How do you grip a surface made largely of methionine? Its side chain is greasy and flexible and offers little to a hydrogen bond. That is the problem at this site on Cu-Zn superoxide dismutase, where methionines line both the strands and the N-terminal loop.

The target sequence: MNPMIGGHFQSAANQAIQGMLMVHVMDGHLMLKGKVMGLKPNSEHGFHIHEVGDCSKADFSSAGGHFNPAKTKHGAPDDVHHAGDLPNLQANAQGEAPIEIMLMDLSVDPGAANTLIGRAVVIHANPDDYTTQPAGNSGGRIACAVISQM

Our starting design, a helical minibinder of 69 residues: DFLDRFERELRRVFGRDYRDVFRHFERFYEFARRFGYSDREIMREFLEGARWGSEREKRDFRRVVRLFD

A model of the two together, with the target as the first chain:
Amino acid sequence: MNPMIGGHFQSAANQAIQGMLMVHVMDGHLMLKGKVMGLKPNSEHGFHIHEVGDCSKADFSSAGGHFNPAKTKHGAPDDVHHAGDLPNLQANAQGEAPIEIMLMDLSVDPGAANTLIGRAVVIHANPDDYTTQPAGNSGGRIACAVISQM
Amino acid sequence: DFLDRFERELRRVFGRDYRDVFRHFERFYEFARRFGYSDREIMREFLEGARWGSEREKRDFRRVVRLFD
């Protein structure tokens, strides 16, 4: 068998965010699953796949920009957008956000241009407005997870 | 404890081939339990999310999971 694909969130120094991600290979698509804890209760956050799987800088600038293998503009998940533009995270009253997102046009083949392997997933301070270029006016990066074979 | 019992049952079903499966499951288990996943949830997520070499491997893993129902 091959390893599970996923990762866990590193929190920014001024946050106490915890969580993990898993990638399930389905028939014809991928599912991004997991959960996040330690968010502000009832908050909404921009949620993006970033090109570089490197969460080593304190501000997560090491992750680079949004993952955009098709060179499209930032947008809502159901419109013309980056492959890495995900629905905003919605934290409940306990500060927890479940993740269950269908991913189209992405791969788990490390050699593919659209691979999730070696990318990062970033949680932002503010909601993605789904229109402002390049990042939906989502603000600073508050958590970062590298997607790898586990 | 749970991992000891799981390893024993996995070995009974997979025989000598159980080691690769258990190694991957144990790594995932240790990771996921830190984030509030129950033993049952971890078994389910691994069953559905792991990249199985065959449908027989997946089916055999499901048999092990059912022993913990």

Everything I describe, structure and outcome alike, is a model's prediction and may not hold for real binding. At the start, the binder's second helix lies against the target's strands, while its third helix and the following loop meet the N-terminus. Each variant is built on the running best and compared with it.

We begin in the second helix, with phenylalanine 35 to histidine. Predicted affinity falls. The phenyl ring covers the target's His8, Gln18, Gly19, Met20 and Met37, whereas histidine keeps only Gly19 and Met20. A smaller, more polar ring seems a poor cover for so broad a patch.

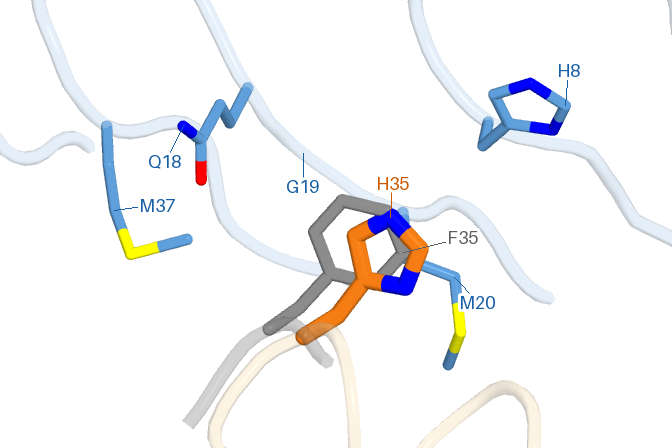
Phenylalanine 35 to histidine, with the old side chain gray, the new one orange and the target's His8, Gln18, Gly19, Met20 and Met37 blue. These views use one predicted model apiece and draw its polar contacts as dashes; the text counts only contacts that most of the models share.

Now take phenylalanine 35 to tryptophan, with alanine 32 to methionine. Computed binding goes up, and both edits enter the running best. Tryptophan keeps the whole patch and the backbone hydrogen bond to the target's Lys35, while residue 32 trades target Met20 for Met22. More nonpolar surface plausibly suits these methionines, though we cannot divide the credit.

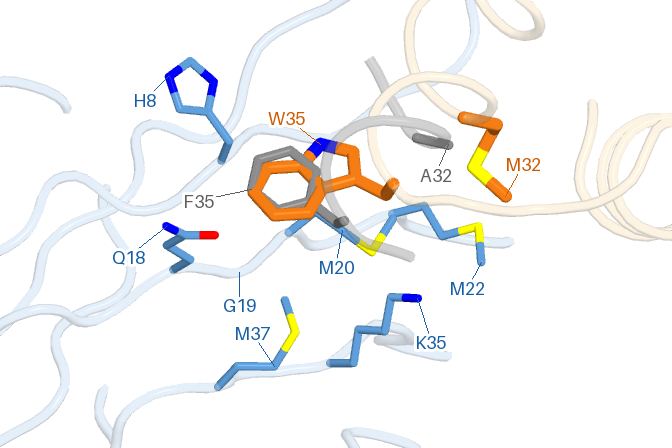
Phenylalanine 35 to tryptophan and alanine 32 to methionine, beside target Met20, Met22 and Met37.

With arginine 27 to glutamate and phenylalanine 28 to leucine, predicted affinity falls sharply. Residue 27 only grazes the target's Met150 in either form. Leucine retains target Met4 and Met22 but loses the Met150 contact that phenylalanine makes. Shorter reach may be to blame, although the charge reversal could matter too.

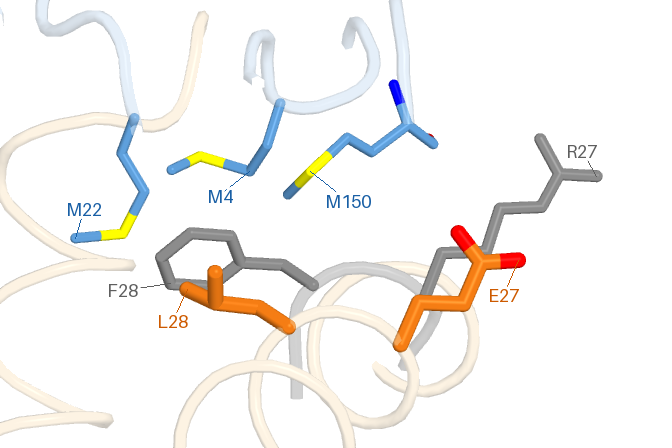
Arginine 27 to glutamate and phenylalanine 28 to leucine, with target Met4, Met22 and Met150.

Next come tryptophan 35 to arginine and glycine 49 to alanine. Computed binding goes down a long way. Of the tryptophan's patch, arginine touches only the target's His8. In the third helix, residue 49 gains contact with target Met22 and His24 but gives up its backbone hydrogen bond to Val25. Either loss could be costly.

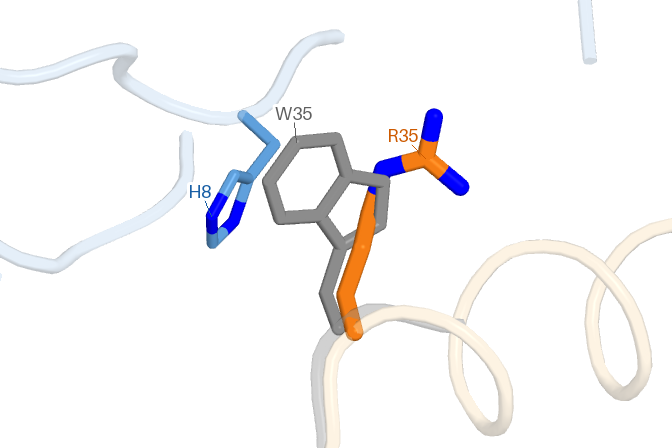
Tryptophan 35 to arginine near target His8, with the old binder laid onto the new pose.

In the loop after the third helix, we change glycine 53 to aspartate. Predicted affinity rises, and the edit is carried forward. Glycine hardly reaches the target's Met1, while aspartate hydrogen-bonds to its backbone. A carboxylate is a natural partner for a chain's amino end, which may outweigh the backbone bond lost between binder Arg51 and target Asn2.

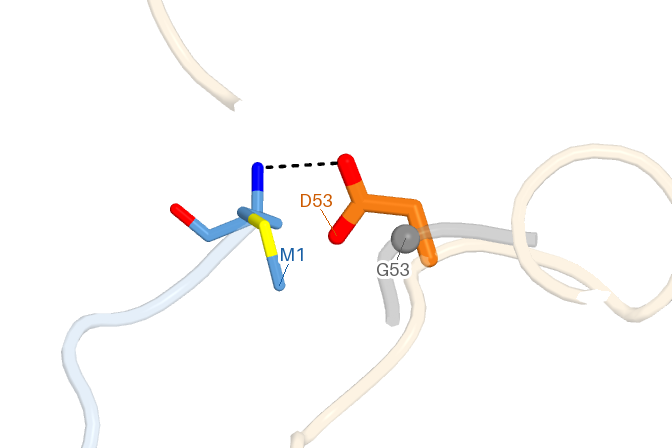
Glycine 53 to aspartate, beside target Met1.

What about phenylalanine 46 to alanine? Computed binding goes up, so alanine joins the running best. The ring rests against the target's Met1 and Met4, which alanine scarcely reaches. However, binder Ala50 now meets Met1, Arg27 meets target Met150, and Arg51 regains its backbone bond to Asn2, though other hydrogen bonds disappear. Perhaps removing bulk lets the N-terminus settle more comfortably.

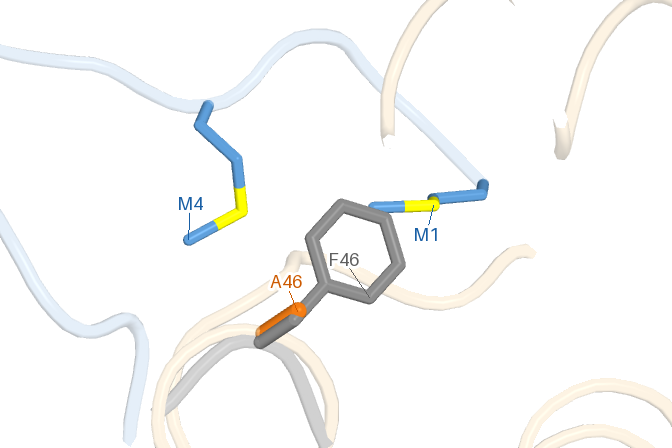
Phenylalanine 46 to alanine, with target Met1 and Met4.

Tyrosine 37 to methionine, paired with alanine 50 to glutamate, sends predicted affinity far down. Beforehand, the tyrosine lies against the target's Met20 and Lys35, and the alanine against Met1. Afterwards the model cannot place the binder reliably, so we have no trustworthy new contacts to explain the result.

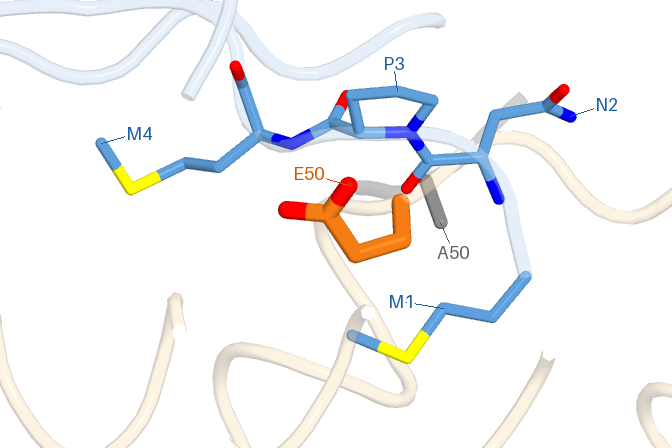
Alanine 50 to glutamate, with target Met1, Asn2, Pro3 and Met4.

Changing arginine 51 to serine leaves computed binding about level, and arginine stays. Serine preserves the hydrogen bonds to the target's Asn2 and the contact with Val25. Much of this bonding uses the backbone, so the long, charged side chain appears dispensable.

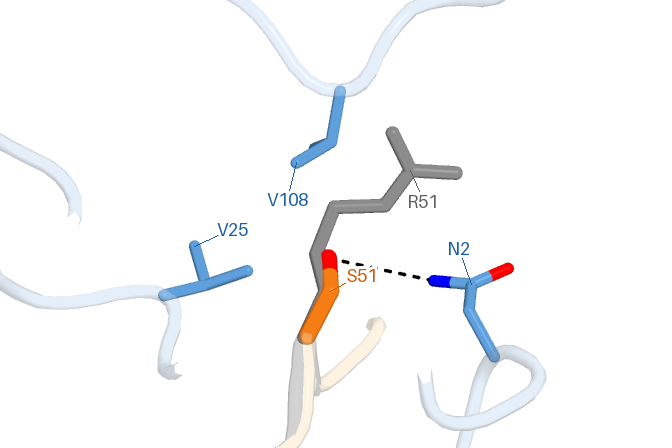
Arginine 51 to serine, among target Asn2, Val25 and Val108.

One residue back, we try alanine 50 to leucine, and predicted affinity falls. Both side chains touch the target's Met1, but with leucine the binder's His24 loses target Asn2 and Pro3, and its Arg27 loses Met150. Despite new contacts elsewhere, the extra bulk seems to disturb the fit.

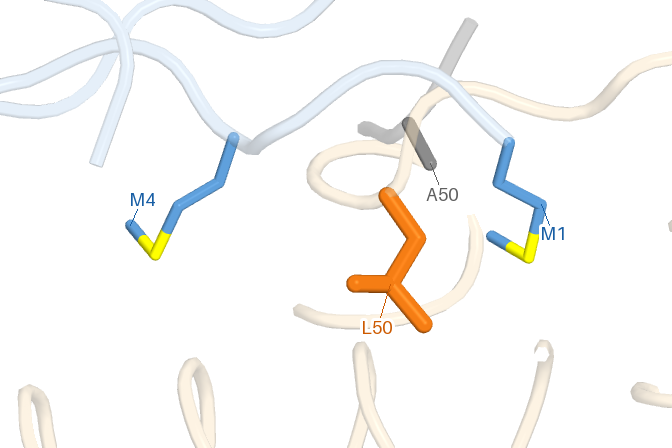
Alanine 50 to leucine, beside target Met1 and Met4.

Now combine phenylalanine 31 to methionine with alanine 50 to glycine. Computed binding goes down steeply. The ring spans the target's Gly7, Met20 and Met150, whereas methionine keeps only Met150. Glycine all but lets go of target Met1, and binder Trp35 slips off Gln18 and Gly19. Both edits remove contact, so either may be responsible.

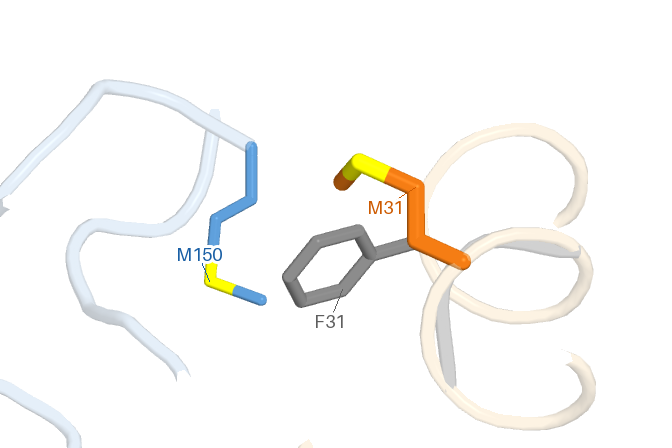
Phenylalanine 31 to methionine near target Met150, with the old binder laid onto the new pose.

For phenylalanine 31 to tyrosine together with alanine 46 to valine, predicted affinity is essentially unchanged. Tyrosine keeps the ring's contacts and adds hydrogen bonds to the backbone of target Gly7 and Leu21, while valine reaches Met1 and Met4. New hydrogen bonds must repay the cost of displacing water, and may only break even; the edits could also offset each other. Neither is kept.

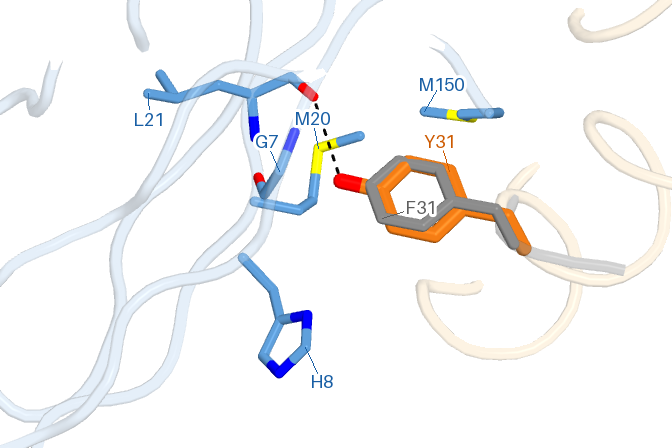
Phenylalanine 31 to tyrosine, with target Gly7, His8, Met20, Leu21 and Met150.

Back in the loop, tryptophan 52 to isoleucine produces a large fall in predicted affinity. Isoleucine still touches the target's Met1, but binder Arg27 and Phe28 lose Met150, and Gly49 loses its bond to target Val25. I would infer that the broad indole helps position the binder as a whole.

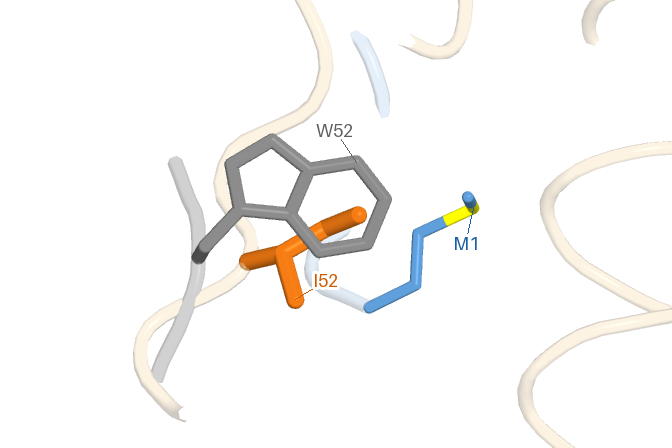
Tryptophan 52 to isoleucine, beside target Met1.

Consider glycine 49 to glutamine with phenylalanine 61 to tryptophan. Computed binding goes down heavily. Glutamine hydrogen-bonds to the target's His24 at the expense of the backbone bond to Val25. In the fourth helix, tryptophan makes fuller contact with target Met1, yet binder Phe28 loses Met22 and Met150. The added bulk may push the partners out of register.

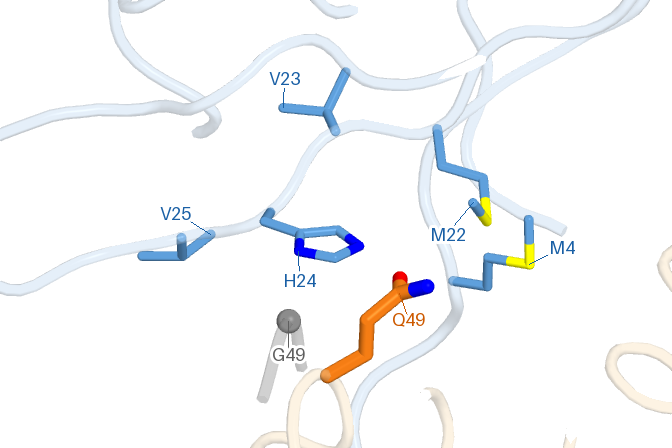
Glycine 49 to glutamine, along target Met4, Met22, Val23, His24 and Val25.

When we change phenylalanine 28 to tyrosine, predicted affinity falls. The ring keeps the target's Met4 and picks up Met1, but leaves Met22 and Met150. Its hydroxyl gains no hydrogen bond to the target, and probably sits poorly among these methionines.

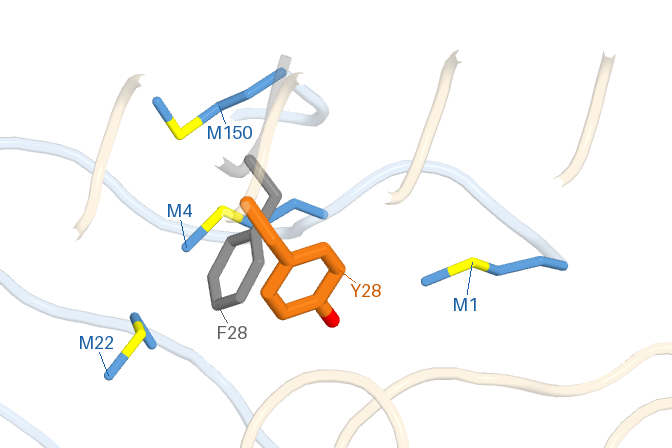
Phenylalanine 28 to tyrosine, among target Met1, Met4, Met22 and Met150.

Pair glycine 49 to alanine with arginine 51 to lysine, and computed binding goes far down. Alanine touches the target's His24, this time keeping the bond to Val25. Lysine retains the backbone bonds to target Asn2 but loses a side-chain one. These small changes hardly explain the drop. Since serine is tolerated at 51, I suspect the alanine, though it is never tested alone.

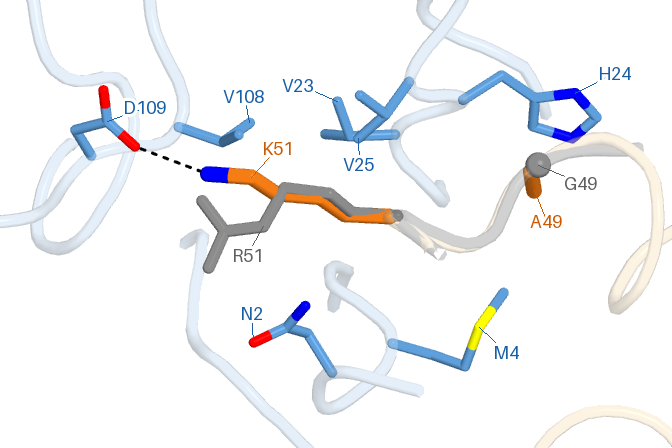
Glycine 49 to alanine and arginine 51 to lysine, near target Asn2, His24 and Val25.

With arginine 51 to leucine, predicted affinity holds roughly steady, and the running best stands. Leucine also forfeits a side-chain hydrogen bond to the target's Asn2, while keeping the backbone bonds and the Val25 contact. Again, the main chain seems to do the work here.

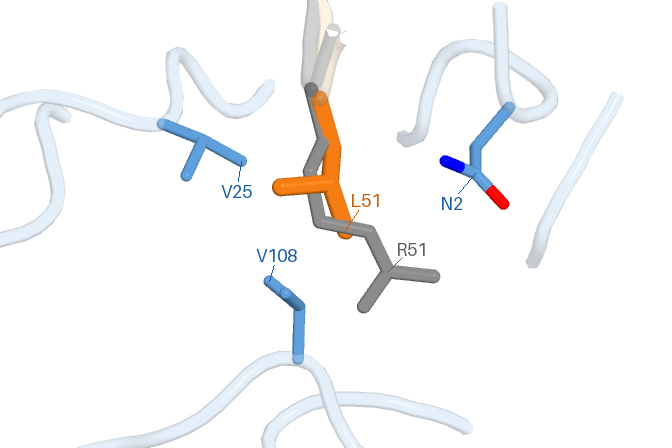
Arginine 51 to leucine, with target Asn2, Val25 and Val108.

The best design overall therefore carries alanine 32 to methionine, phenylalanine 35 to tryptophan, phenylalanine 46 to alanine and glycine 53 to aspartate. Its predicted affinity is far above the start's, and its interface is modelled with confidence.

Its sequence: DFLDRFERELRRVFGRDYRDVFRHFERFYEFMRRWGYSDREIMREALEGARWDSEREKRDFRRVVRLFD

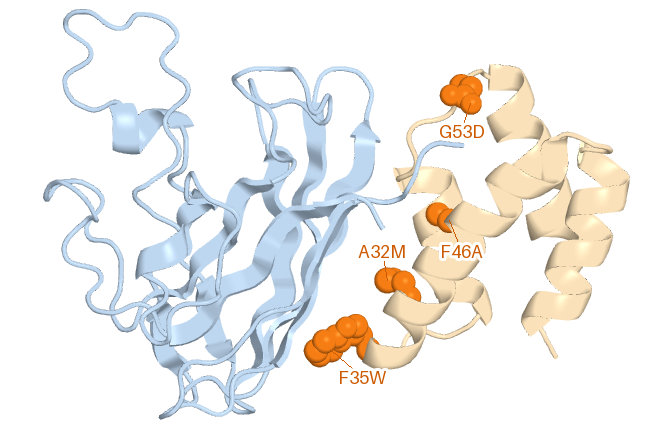
The final complex, with the target pale blue, the binder pale orange and side chains that differ from the start as orange spheres.

So what does this target want? Across the strands, the predictions favor aromatic rings from the binder's second helix: phenylalanine at 28 among the target's Met4, Met22 and Met150, phenylalanine or perhaps tyrosine at 31, and tryptophan at 35, adopted together with methionine at 32. Binder Tyr37 and Glu45 flank that patch, the latter forming a salt bridge with target Lys33, although neither is tested alone.

Around the target's N-terminus, the predictions favor a binder with a small side chain at 46, alanine at 50, tryptophan at 52 and aspartate at 53. Position 51 accepts quite different side chains, apparently because its backbone holds target Asn2. Glycine looks safest at 49, since every variant replacing it fares far worse, though always alongside another edit. The predictions argue against a hydroxyl at 28, smaller polar rings or charge at 35, extra bulk at 50, and trading the interface's aromatics at 28, 31 or 52 for aliphatic chains.